The target is a thioredoxin domain-containing protein from Burkholderiales, and the sequence used here may be just one domain of it. The binding site consists mostly of loops, with part of a helix and a strand alongside. The binder is a helical miniprotein of 93 residues.

Target sequence: MLSLCAPLAAALEIVPFSAEALAQAQRADAPIALHFHSKSCGTCRLQAKAFEAMRADTGLALTLLVVDFDEDRETSRAFRVMAPGALIVLRGSVERARLLGVVEPERLRAALRSAL

Starting binder: QENLAGGAGFMSREDFERLAEAAAWYVQQLRRGPRRELRRLIERYNEEELREMMEIAAYFVRLARAQGDEELARLYLEFYRRLARQLRRLRRR

Predicted structure:
């Protein structure tokens, strides 16, 4: 009975946003998250640092898609994000959490876990 | 509608709350001092987004003044002015 055994390499995967990655997660009813990032956003840098540290947490097996808030206004509008530093967590097409400006690692982790 | 009647007209309560949270974030950046990066973020808004955020900013100017918080009122007014400047820039085309 190995169907629920998490692989040791299963961890938070942080990659650039692509519409295909999002659509694939939606079709699979899989957990996925969006981080709306801007280089002009200090809170975004703190959030990214926290997410990078979370790669060591093997209990966070989901993909985090990094949306370029400065250049990809289409995706930001689709998710009604008007400021950088937003984290949106989905299971498939269902929004499980939405945070704006939160930098505390434990709050970010709890949001990510809400989709698992 | 444009008068920020809290979801009345064309703005749902959910949309109002999202815009208000974003406006608060921008105001916190202004509290830390003027930043060139903030202008770049505002420049990415389209005309509808600018009008919506201006209505939100105007609402919070009035609310802050009613509460006697003149520092906060000045910050929301500065945010409003930056949005208005960008809107005028878009309309000059």
């Amino acid at each position: 009975m190995l169907s629920l055994c998490a692989p040791l390499a299963a961890a938070l995967e942080i990659v650039p946003f692509s519409a295909e990655a999002l659509a694939q997660a939606q079709r699979a009813d899989a957990p996925i998250a969006l981080h709306f990032h801007s280089k002009s956003c200090g809170t975004c840098r703190l959030q990214a640092k926290a997410f990078e540290a979370m790669r060591a947490d093997t209990g966070l097996a989901l993909t985090l898609l990094v949306v370029d808030f400065d250049e990809d206004r289409e995706t930001s509008r689709a998710f009604r994000v008007m400021a950088p530093g937003a984290l949106i967590v989905l299971r498939g097409s269902v929004e499980r959490a939405r945070l704006l400006g939160v930098v505390e690692p434990e709050r970010l982790r709890a949001a990510l876990r809400s989709a698992l | 509608q444009e008068n920020l009647a809290g979801g009345a007209g064309f703005m749902s309560r959910e949309d109002f709350e999202r815009l208000a949270e974003a406006a608060a974030w921008y105001v916190q950046q202004l509290r830390r001092g003027p930043r060139r990066e903030l202008r770049r973020l505002i420049e990415r808004y389209n005309e509808e987004e600018l009008r919506e955020m201006m209505e939100i900013a105007a609402y919070f100017v009035r609310l802050a003044r009613a509460q006697g918080d003149e520092e906060l009122a000045r910050l929301y007014l500065e945010f409003y002015r930056r949005l208005a400047r960008q809107l005028r820039r878009l309309r000059r085309r």

All structures and binding effects described here are model predictions, so experiments might show something different.

On the target, the loop residues Met82, Ala83 and Pro84 form a nonpolar patch near Phe69 and Leu100, with the positively charged Arg73, Arg77 and Arg80 close by. The starting binder meets this surface with its first three helices and a connecting loop. Each variant is made from the working design, meaning the best one so far, and compared with it.

The first variant, p.Tyr26Asp, is predicted to bind far worse. Tyr26, in the binder's first helix, hydrogen-bonds to the backbone of target Met82 and rests against Ala83. With aspartate there, no reliable bound arrangement emerges. A short, charged side chain is probably costly beside this nonpolar patch, where it would have to give up its surrounding water.

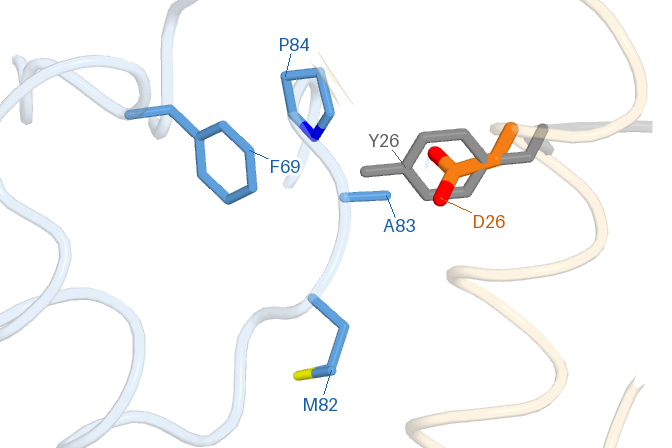
The p.Tyr26Asp variant is laid onto the earlier design's pose, with the old side chain in gray, the new one in orange, and target Phe69, Met82, Ala83 and Pro84 in blue. The close-ups each come from a single predicted structure, whose polar contacts are dashed; the discussion ignores those that don't recur across predictions.

With p.Tyr26His at the same position, predicted affinity is about unchanged. Histidine loses the hydrogen bond and only grazes target Met82. Elsewhere, binder Arg18 gains a hydrogen bond to the backbone of target Arg80 and binder Glu21 settles against target Leu100, while binder Leu41 leaves target Pro84. The tyrosine's contacts thus seem dispensable when a largely neutral ring takes its place. The working design keeps Tyr26.

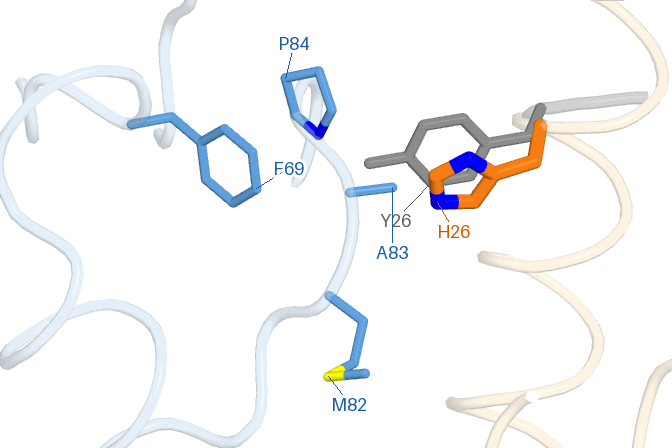
The p.Tyr26His replacement is shown with target Phe69, Met82, Ala83 and Pro84.

The replacement p.Glu49Arg is computed to be strongly unfavorable. Glu49, in the binder's third helix, forms salt bridges with target Arg73 and Arg77 and also lies against Met82. The variant has no convincing docked position, plausibly because reversing the charge turns attraction to these arginines into repulsion.

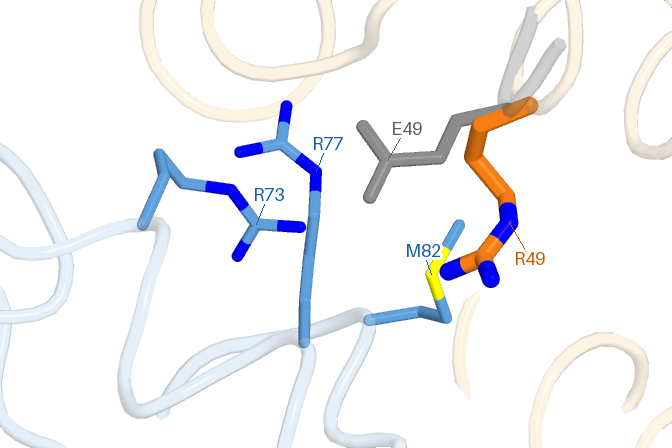
The p.Glu49Arg variant is overlaid on the earlier pose beside target Arg73, Arg77 and Met82.

Back in the first helix, p.Leu30Phe leaves predicted binding much as it was. Neither side chain makes a lasting contact with the target. Binder Tyr26 loses its contacts with target Met82 and Ala83, another hint that these matter little. Leu30 stays.

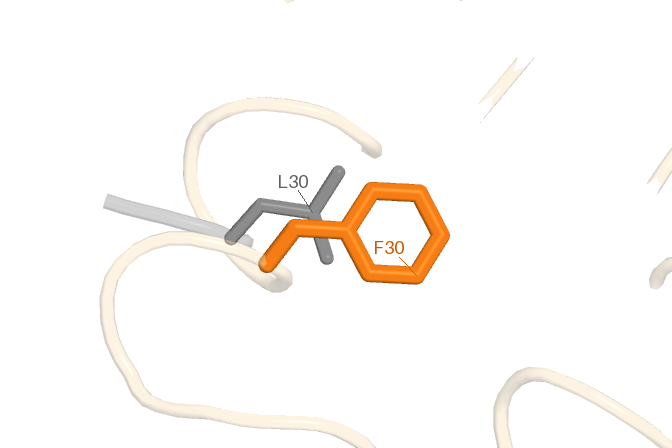
The p.Leu30Phe replacement is shown, with no target residue near enough to draw.

Predicted affinity is far lower with p.Glu49Thr, and the model cannot place this binder with confidence. Threonine adds no positive charge, but it is neutral and too short to stand in for the glutamate's salt bridges. The two replacements at this position together suggest that the attraction to the target's arginines is itself needed. Glu49 remains.

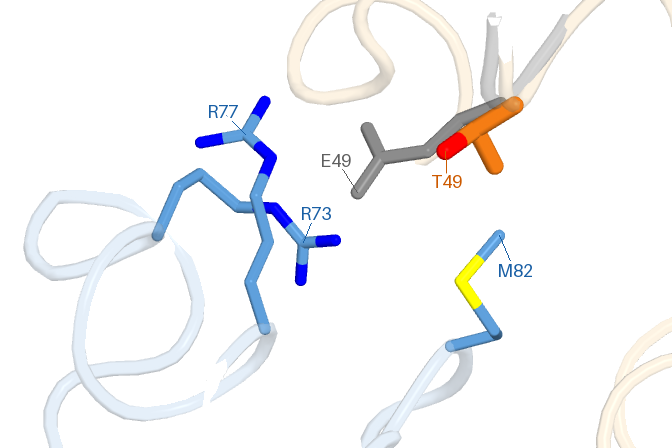
The p.Glu49Thr variant is superimposed on the earlier pose with target Arg73, Arg77 and Met82.

The variant p.Glu21Phe is predicted to bind better. Glu21, in the first helix, only brushes target Leu100, whereas phenylalanine lies against Ala83, Leu100 and Gly101. An aromatic ring probably covers this uncharged surface better than a carboxylate can. Binder Arg44 also gains a backbone hydrogen bond to target Arg77, binder Arg18 is no longer near the like charge of target Arg98, and binder Tyr26 loses its contacts. Phe21 enters the working design.

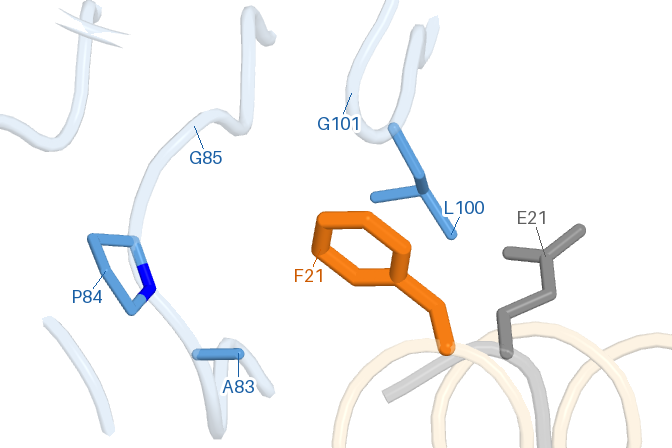
The p.Glu21Phe replacement is shown with target Ala83, Pro84, Gly85, Leu100 and Gly101.

Next door, p.Ala22Thr is predicted to diminish binding. Alanine touches target Met82, and the larger threonine touches both Met82 and Ala83. The contacts do not explain the decline, and an extra one is evidently no guarantee of improvement. The variant is set aside.

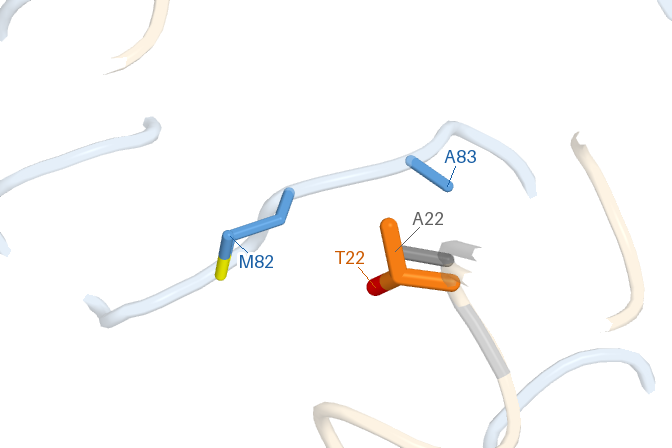
The p.Ala22Thr replacement appears beside target Met82 and Ala83.

The charge reversal p.Glu14Arg is computed to be roughly neutral. This first-helix position has no steady contact with the target as either residue, which probably explains why it tolerates a swap that position 49 does not. Glu14 is retained.

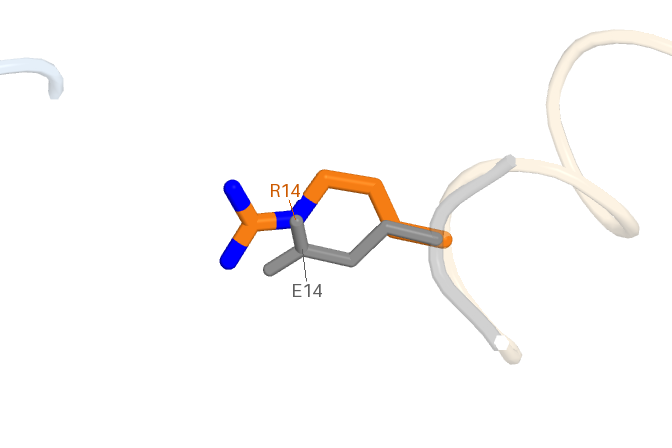
The p.Glu14Arg replacement is shown, with no target residue close enough to appear.

Made together, p.Arg40Glu and p.Met53Trp give lower predicted affinity. In the second helix, Arg40 has no lasting target contact, and glutamate just grazes target Arg73. In the third, tryptophan lies against target Met82 as methionine did. Binder Arg32 gains a hydrogen bond to the backbone of target Ser40, but binder Tyr45 loses its hydrogen bond to the Met82 backbone, and binder Glu49 no longer touches Met82. The bulky tryptophan may crowd its neighbors, though the effects of the two replacements cannot be separated. Neither is kept.

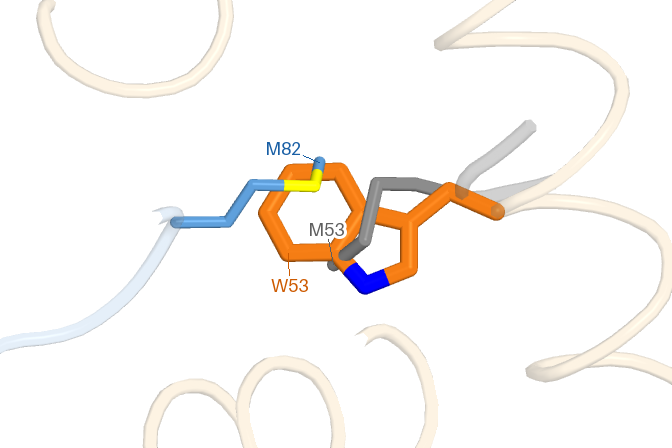
The p.Met53Trp replacement is shown against target Met82.

The pair p.Leu19Tyr and p.Ala22Thr is predicted to boost binding. Tyrosine lies against target Met82 as leucine did, threonine again reaches Met82 and Ala83, and binder Arg18 now touches Met82 too. Since Thr22 alone was unfavorable in the same design, adding Tyr19 makes the difference, perhaps because aromatic rings pair well with methionine's sulfur. Tyr19 is not tested alone, so whether it needs the threonine is unknown. Both join the working design.

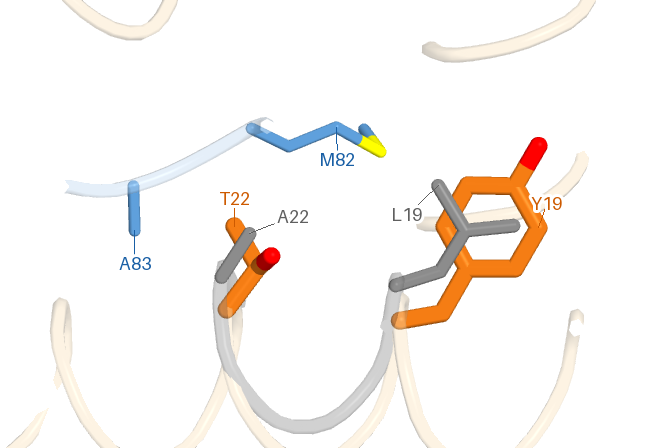
The p.Leu19Tyr and p.Ala22Thr replacements are shown with target Met82 and Ala83.

The variant p.Arg18Lys is far inferior by the computed score. Arg18, in the first helix, rests on target Arg80 and Met82, despite sharing the charge of Arg80. Lysine yields no dependable model of the complex. One possible reason is that arginine's flat, diffusely charged tip can stack against another arginine, while lysine's compact charge keeps the repulsion without that compensation.

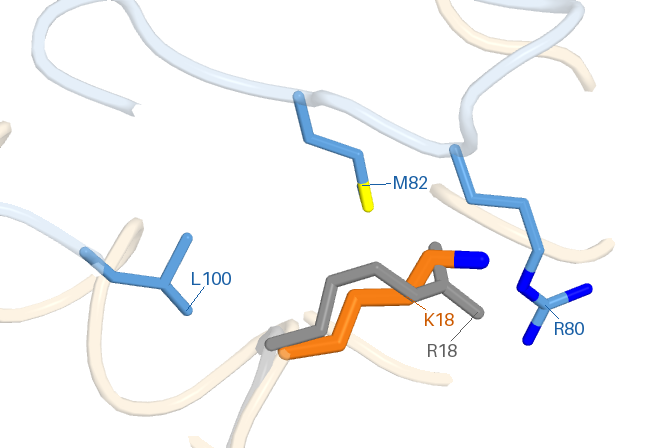
The p.Arg18Lys variant is laid onto the earlier pose near target Arg80, Met82 and Leu100.

With p.Arg18Ile, predicted affinity is higher. Isoleucine keeps the contacts with target Arg80 and Met82 and removes the like-charge pairing. Taken with the lysine result, this suggests that the position benefits from nonpolar packing and at best tolerates a positive charge. Ile18 is carried forward.

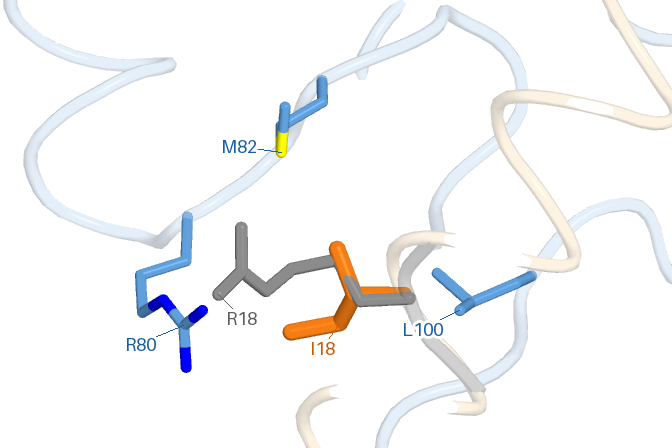
The p.Arg18Ile replacement is shown with target Arg80, Met82 and Leu100.

In the second helix, p.Arg44Met is predicted to bind much worse. In the working design, Arg44 hydrogen-bonds to the backbone of target Phe69, lies against Phe69 and the like-charged Arg73, and makes a backbone hydrogen bond to Arg77. Methionine preserves the packing and the Arg77 bond, and even adds a backbone bond to Arg73, but loses the bond to Phe69. That polar link appears to be worth more than relief from charge repulsion, so Arg44 stays.

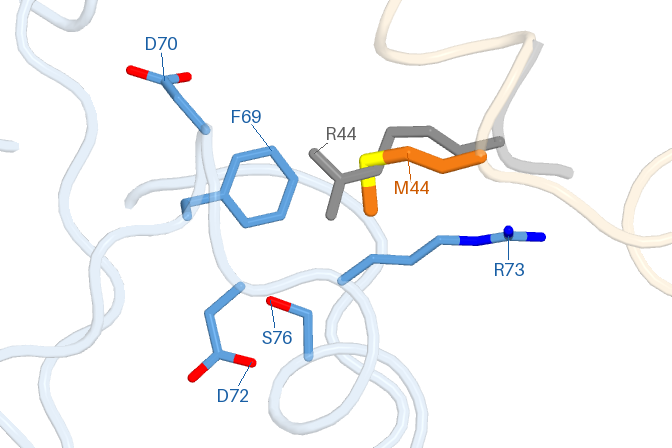
The p.Arg44Met replacement is shown among target Phe69, Asp70, Asp72, Arg73 and Ser76.

The replacement p.Thr22Ile is predicted to diminish binding sharply. Isoleucine still touches target Met82 but loses Ala83. Binder Ile18 also leaves Met82, and binder Phe21 leaves Ala83 and Gly101. New contacts from binder Trp25 to target Leu100 and from binder Leu41 to target Ala83 do not make up for this. Isoleucine is probably too large here and shifts the first helix out of place. Thr22 is retained.

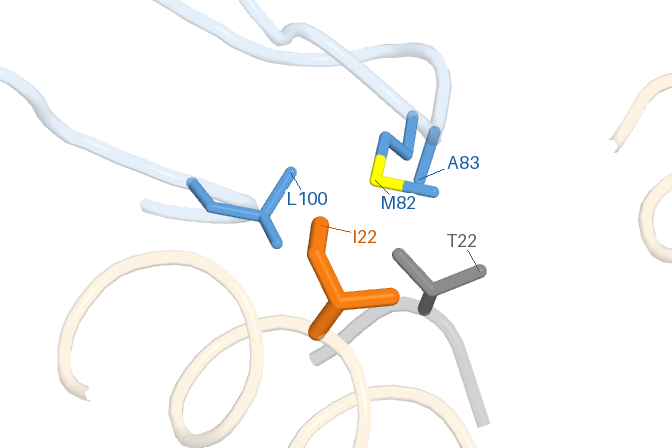
The p.Thr22Ile replacement appears with target Met82, Ala83 and Leu100.

Predicted affinity is much lower with p.Arg44Ile. Like methionine, isoleucine lies against target Phe69 and Arg73 and keeps the backbone bond to Arg77, but its side chain cannot hydrogen-bond to Phe69. Two differently shaped nonpolar residues sharing this loss strengthens the inference that the arginine's polar tip matters. The working design is unchanged.

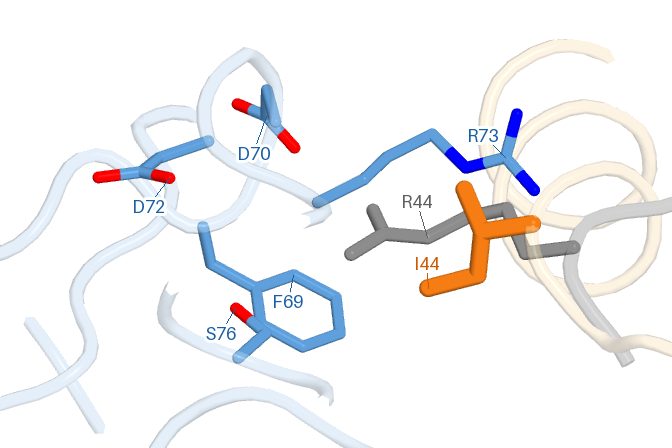
The p.Arg44Ile replacement is shown with target Phe69, Asp70, Asp72, Arg73 and Ser76.

The combination of p.Arg40Met and p.Tyr45His is computed to be unfavorable. Position 40 loses a glancing contact with target Arg73. At position 45, in the loop between the second and third helices, histidine still touches target Met82 but lacks the tyrosine's hydrogen bond to its backbone. Binder Met53 also loses touch with Met82. The missing bond is a plausible cause, although neither replacement is tested alone. Both are dropped.

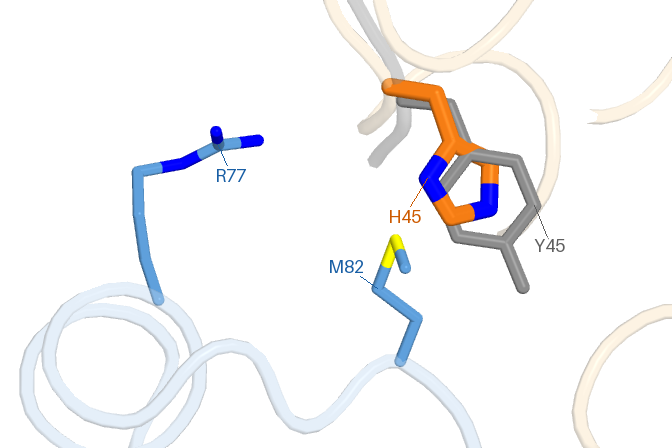
The p.Tyr45His replacement is shown beside target Arg77 and Met82.

Restoring two starting residues with p.Phe21Glu and p.Thr22Ala gives a variant predicted to bind far worse. Glutamate keeps only target Leu100, losing Ala83 and Gly101, and alanine keeps only Met82. Binder Glu37 gains contact with target Ser40, while binder Arg44 leaves target Phe69 and bonds to the backbone of Asp70. The result agrees with the earlier benefit of Phe21, but does not show how much each reversal costs. Phe21 and Thr22 stay.

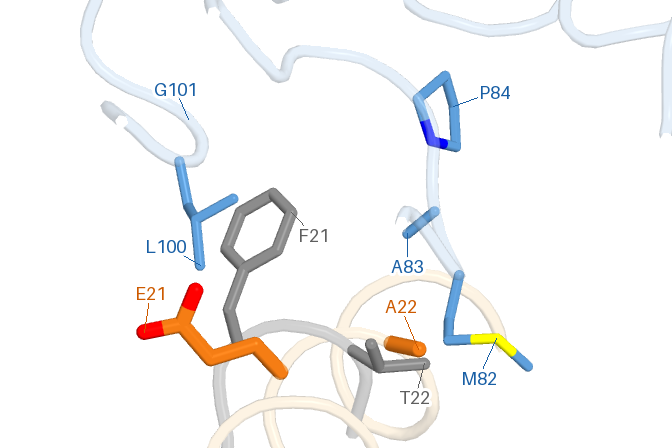
The p.Phe21Glu and p.Thr22Ala replacements are shown with target Met82, Ala83, Pro84, Leu100 and Gly101.

The best design overall carries p.Arg18Ile, p.Leu19Tyr, p.Glu21Phe and p.Ala22Thr, all in the first helix. It is predicted to bind far better than the starting design, and its interface is modelled with confidence.

Final binder: QENLAGGAGFMSREDFEIYAFTAAWYVQQLRRGPRRELRRLIERYNEEELREMMEIAAYFVRLARAQGDEELARLYLEFYRRLARQLRRLRRR

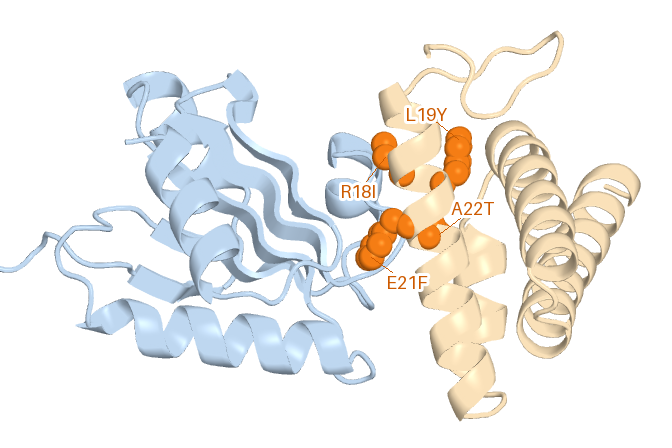
The whole final complex is shown with the target in pale blue, the binder in pale orange, and side chains that differ from the start as orange spheres.

For this target, the predictions favor a binder that surrounds Met82 with largely nonpolar side chains and extends that cover to Ala83, Leu100 and Gly101. On the binder, this means a nonpolar residue such as isoleucine at 18, an aromatic ring at 21, and tyrosine at 19 paired with a small residue at 22, where threonine is favored only in that pairing. Binder Tyr45 and Met53 complete the surroundings of Met82, and variants that replace either fare worse, though always alongside another change.

The predictions also favor keeping two polar anchors on the binder: Glu49, paired with target Arg77, and Arg44, bonded to the backbone of target Phe69. Binder Asp15, Trp25 and Leu41 contact target Arg80, Pro84 and Phe69 respectively, but their importance is untested, and positions 14 and 30 show little effect. The choices to avoid, by these predictions, are lysine at 18, a residue as bulky as isoleucine at 22, aspartate at 26, a nonpolar side chain at 44, and loss of the negative charge at 49.